# Nanobody replacements against a BRCT domain-containing protein

The target is a BRCT domain-containing protein from Candidatus Nealsonbacteria bacterium CG08_land_8_20_14_0_20_38_20, possibly one domain of it.

Target sequence: MIRNLKKLGLRFKSERQIPKRTFLKGKTFVFTGELAFITRQEAETKVRKLGGHPSSSVSKRTDFVIAGKNPGSKYKKAQKLGVKIISEQEFLNMISKESTGLMPISK

Starting nanobody: QVQLVESGGGLVQPGGSLRLSCAASRSITSDDLMGWYRQAPGKERESVASHLLNDYTLYADSVKGRFTISRDNAKNTVYLQMNSLKPEDTAVYYCTTGRLYGNDVSWGQGTQVTVSS

The site joins a target loop (L35, A36, F37, I38) to a helix bearing Q89, L92, N93 and S96. The nanobody meets it with all three CDRs and part of its framework. Numbering is sequential along each chain.

All structures and effects here come from a structural model and are plausible but untested predictions. Each mutant is built from and compared with the reference, the best design so far.

## R99T + L100I

Q: What does R99T + L100I do in CDR3?

A: Predicted binding is essentially unchanged. In the reference, R99 grazes target Q89 and L100 rests against target N93. The mutant cannot be placed reliably, so its contacts are unknown, and it is not kept.

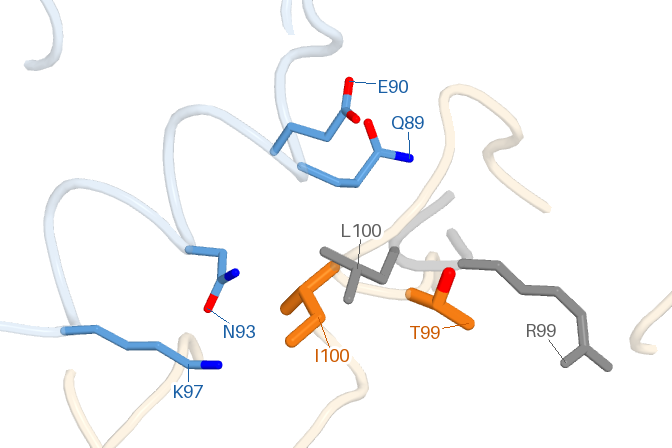
R99T + L100I near target Q89, E90 and N93, with old side chains gray, new ones orange and target residues blue. Dashes in these pictures mark polar contacts in a single prediction; the text counts only contacts that most of the models share.

## L33P + G35A

Q: How does L33P + G35A fare in CDR1?

A: It is predicted to impair binding and is dropped. L33 lies against target F37, Q89 and L92, while G35 just reaches F37. Both replacements restrict the backbone, but the mutant's position is too uncertain to reveal a cause.

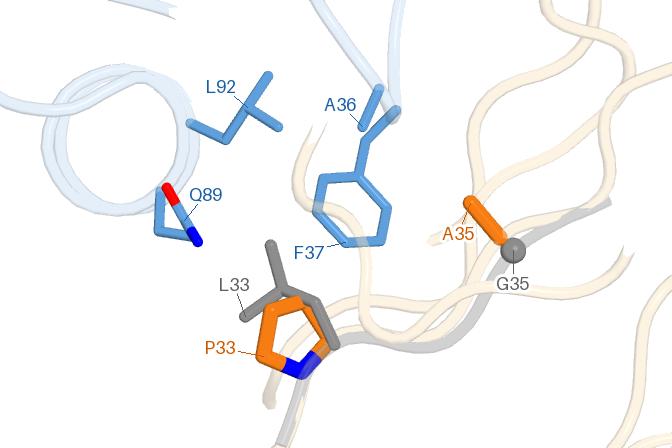
L33P + G35A laid onto the reference pose, near target F37, Q89 and L92.

## L52K + T97N + G98Y

Q: What follows from L52K + T97N + G98Y?

A: The result is a predicted loss. L52 in CDR2 makes a hydrophobic contact with target L92, and CDR3's T97 and G98 skim target F37. Added charge or bulk may suit this nonpolar patch poorly, though no dependable pose confirms it.

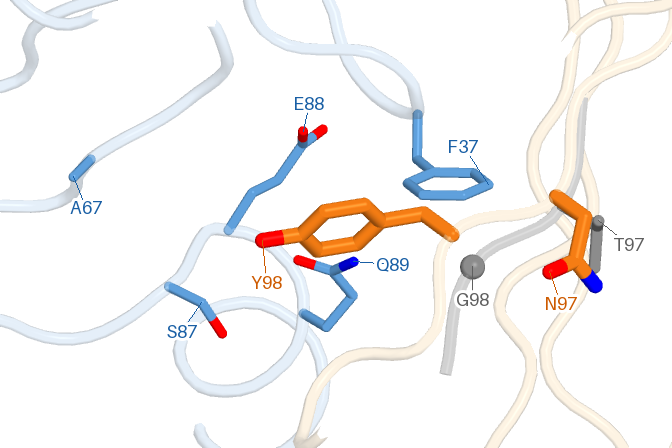
T97N and G98Y laid onto the reference pose, near target F37 and Q89.

## T96I

Q: What happens with T96I, at the base of CDR3?

A: It makes no clear difference to predicted binding, and the reference stays. T96 only brushes target A36 and F37. Isoleucine trades the hydroxyl for more hydrocarbon, but the model leaves its placement unresolved.

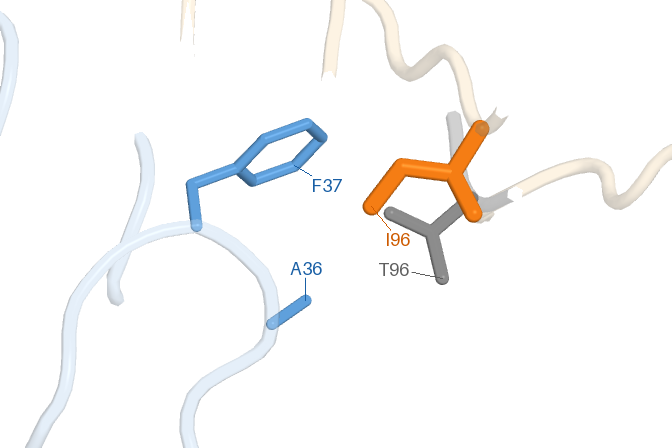
T96I beside target A36 and F37.

## T96W

Q: And T96W at the same position?

A: This mutant is a poorer predicted binder. Its contacts are uncertain, but since isoleucine is tolerated, tryptophan may be too large for the space beside target A36 and F37.

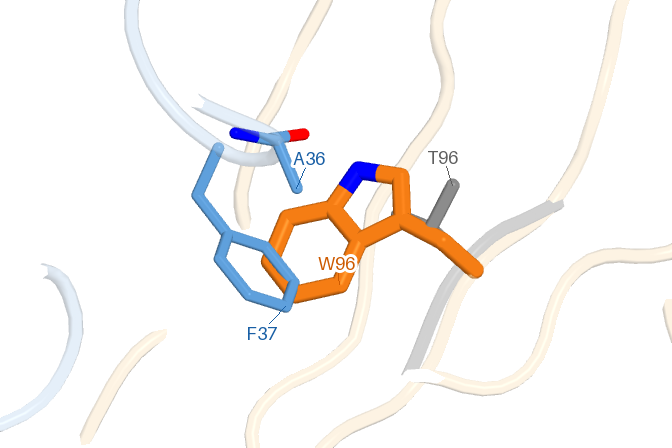
T96W laid onto the reference pose, beside target A36 and F37.

## L33F + G35F + N103Q

Q: What is the effect of L33F + G35F + N103Q?

A: It is predicted to diminish binding. L33 and G35 both face target F37, and N103 in CDR3 grazes target S87. The new rings could crowd F37, although no reliable structure shows this and no replacement is isolated.

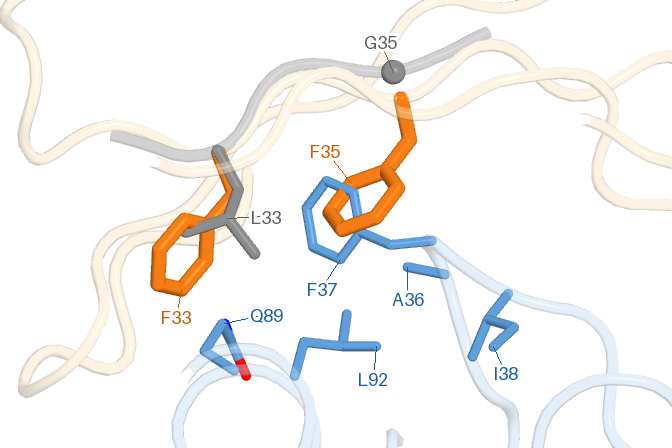
L33F and G35F laid onto the reference pose, near target F37, Q89 and L92.

## Y56R + L58I

Q: How does Y56R + L58I compare in CDR2?

A: Predicted binding stays level, and the pair is not kept. The reference sets Y56 against target S96 and L58 against target I38. Isoleucine preserves the nonpolar character and arginine adds charge, but where either settles is unclear.

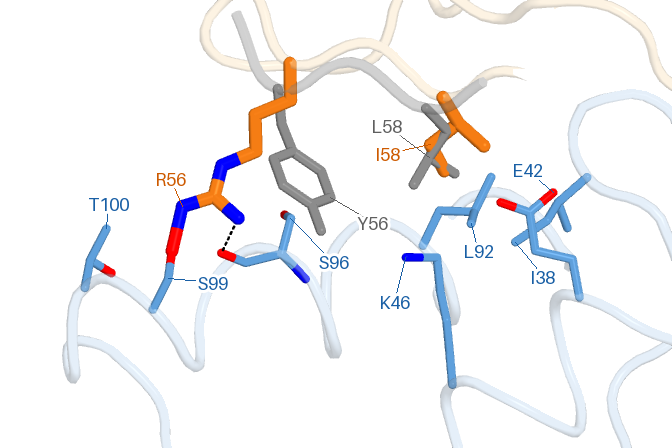
Y56R + L58I near target I38, E42, K46 and S96.

## L53P + T57I + N103P

Q: What comes of L53P + T57I + N103P?

A: It is predicted to improve binding and becomes the reference. In CDR2, position 53 gives up its contact with target N93, and position 57 has no lasting contact before or after. P103 in CDR3 grazes target Q89 as well as S87. These contacts hardly explain the gain, though the prolines may stiffen the loops in a useful shape.

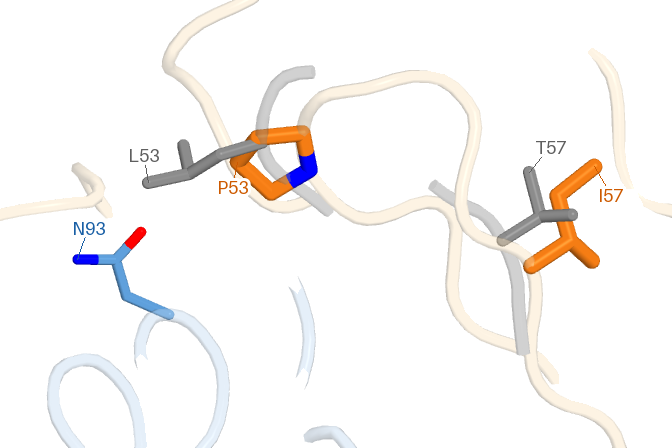
L53P and T57I, with target N93.

## L58V + G98S + P103D

Q: Where does L58V + G98S + P103D lead?

A: It brings a predicted loss, with no trustworthy pose. Valine shortens the side chain that meets target I38, serine adds bulk near target F37 and Q89, and aspartate replaces the rigid proline near target S87. Any of these could be responsible.

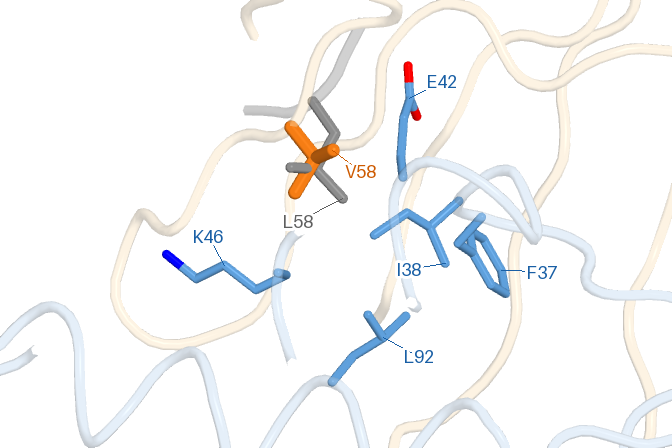
L58V near target F37, I38 and E42.

## L33P + G102S

Q: What does L33P + G102S do across CDR1 and CDR3?

A: The pair is predicted to boost binding and is carried forward. In this reference L33 contacts target F37 and Q89, and P33 also reaches L92. S102 keeps glycine's backbone hydrogen bond to target Q89.

The pose shifts. Binder L52 gains target F37, binder P53 gains target L92, and binder Y37 hydrogen-bonds to the backbone of target A36. In exchange, framework R45 loses its salt bridge with target E34, and framework S47 loses its backbone bond to target F37 and its contact with I38. Closer nonpolar packing may outweigh those losses. L33P earlier appeared in a losing pair, so its value may depend on the accompanying residues.

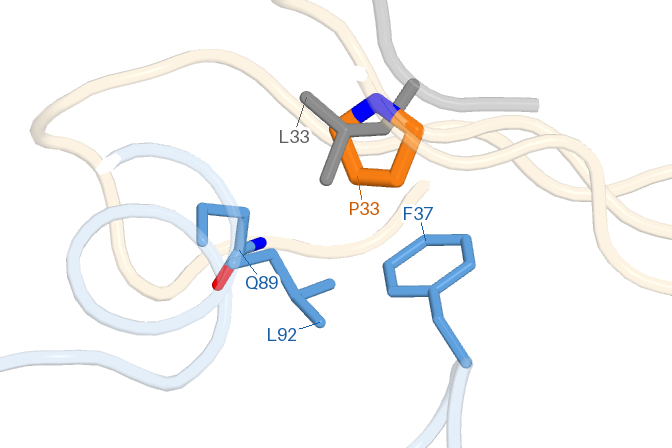
L33P beside target F37, Q89 and L92.

## P53I + G98K + R99S

Q: How does P53I + G98K + R99S perform?

A: It is a far poorer predicted binder, and the model cannot settle on its position. It removes the proline lying against target L92 and alters CDR3 beside target F37 and Q89. Every mutant replacing G98 fares worse, which hints at a need for glycine, but each carries other replacements too.

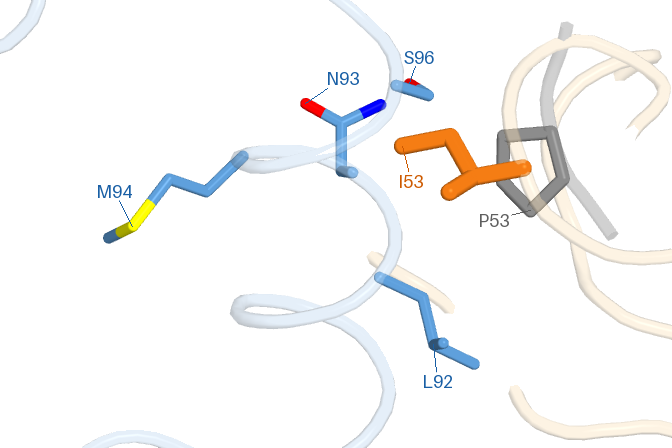
P53I laid onto the reference pose, near target L92, N93 and S96.

## T96I in the current reference

Q: What does T96I do in this background?

A: It gives a predicted gain and joins the reference. T96 only skims target F37, whereas I96 sits against both A36 and F37. As the sole replacement, it earns the credit. The shifted pose probably lets a medium-sized hydrophobic side chain fill space it could not exploit before.

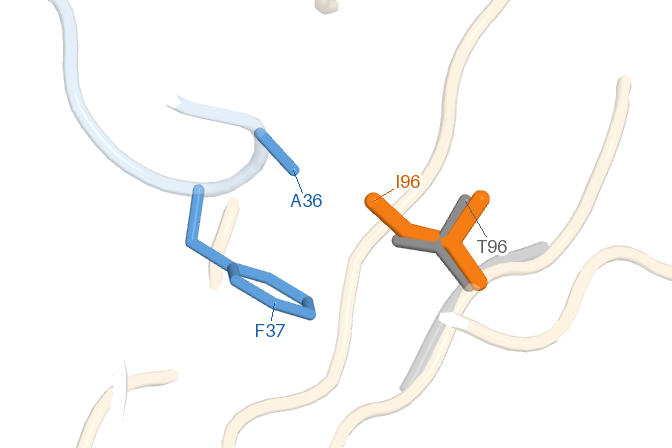
T96I beside target A36 and F37.

## G35A

Q: What about G35A alone?

A: Predicted binding holds steady, so glycine stays. G35 has no persistent target contact, while alanine's methyl reaches target F37. The extra contact appears to fit without adding much.

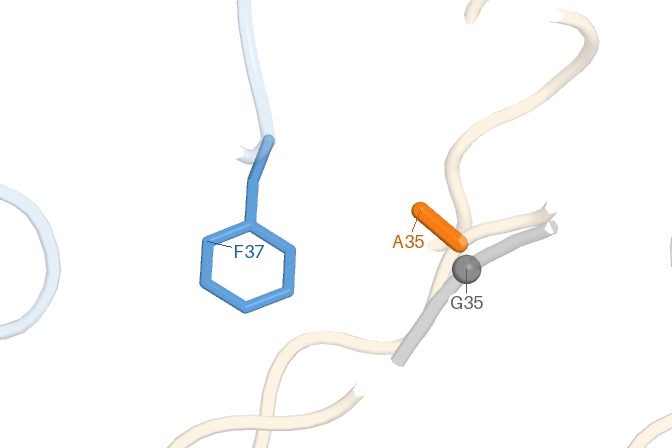
G35A beside target F37.

## D31T + R99T + D104E

Q: What results from D31T + R99T + D104E?

A: The combination is predicted to impair binding. In CDR1, D31 hydrogen-bonds to target N93, whereas T31 merely rests against it and bonds through its backbone to target Q89. T99 also gains a backbone bond to Q89, while position 104 loses its own and only grazes target K69.

Elsewhere, binder S50, L100 and P103 gain packing with target F37, Q89 and G68, respectively. However, binder N54 loses its hold on target S96, and L100 leaves N93. A looser grip along the helix may explain the loss.

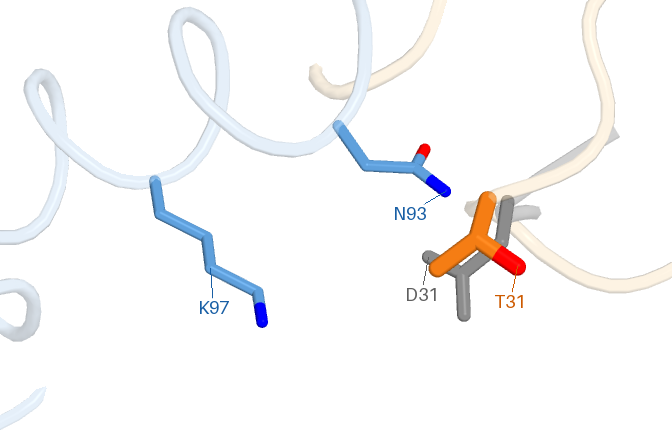
D31T near target N93 and K97.

## G35A + L100I

Q: How does G35A + L100I fare?

A: There is no appreciable predicted change, and the reference stands. A35 meets target F37 and binder L52 picks up target I38. I100 keeps target N93 but loses leucine's contact with E90, so the differences may cancel.

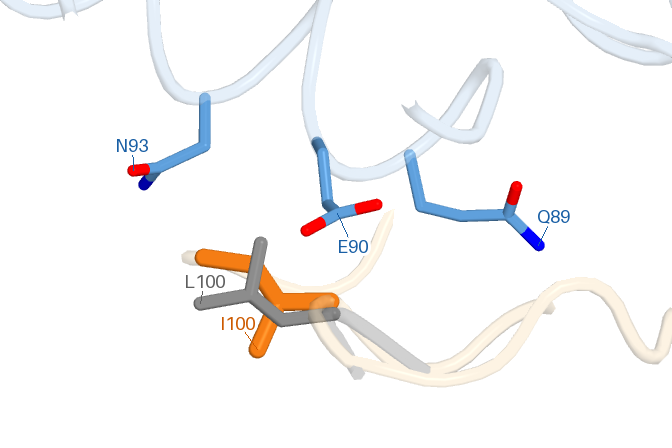
L100I near target Q89, E90 and N93.

## G35A + L100I + D104E

Q: And G35A + L100I + D104E?

A: Predicted binding again matches the reference, which is retained. The contacts at binder positions 35, 52 and 100 change as in the previous mutant. E104 keeps aspartate's backbone bond to target Q89, suggesting that the longer side chain alone does not cause the earlier loss.

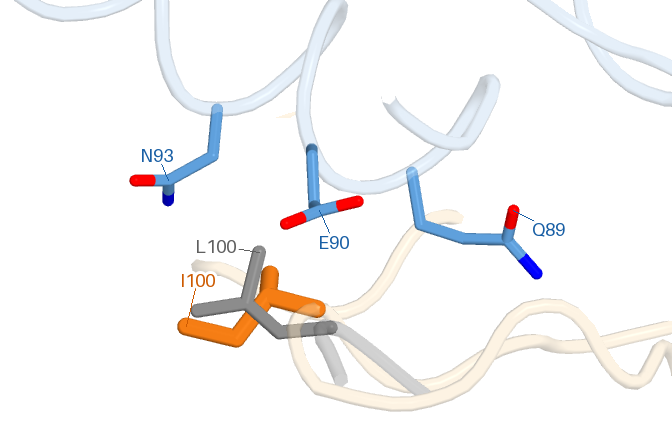
L100I near target Q89, E90 and N93.

## The resulting design

The best design carries L33P + L53P + T57I + T96I + G102S + N103P. It is a far better predicted binder than the start, with a moderately confident modelled interface.

Final nanobody: QVQLVESGGGLVQPGGSLRLSCAASRSITSDDPMGWYRQAPGKERESVASHLPNDYILYADSVKGRFTISRDNAKNTVYLQMNSLKPEDTAVYYCITGRLYSPDVSWGQGTQVTVSS

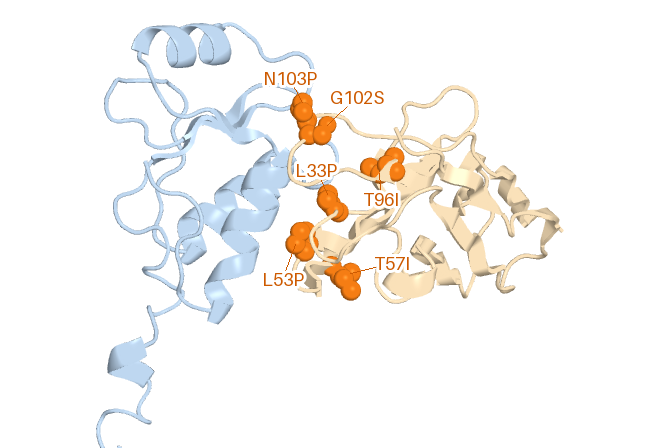
The whole final complex, with the target pale blue, the binder pale orange and side chains that differ from the start as orange spheres.

## What this target wants

The predictions favor compact nonpolar side chains around target A36, F37 and L92, supplied by binder P33, L52, P53, I96 and V105. I96 has the most direct support, though only in the later background. Binder L58 covers target I38, and L100 covers E90 and N93.

Hydrogen bonds surround this core. Binder Y37 and S50 engage the target loop's backbone, while the backbones of S102 and D104 engage target Q89. Polar binder side chains line the helices, with D31 at target N93, N54 at S96 and S99, and Y56 at E42.

The predictions disfavor tryptophan at binder position 96. More tentatively, since these come from combined mutants, they argue against aromatic rings at 33 and 35, lysine at 52, and replacing D31, G98 or the prolines at 53 and 103.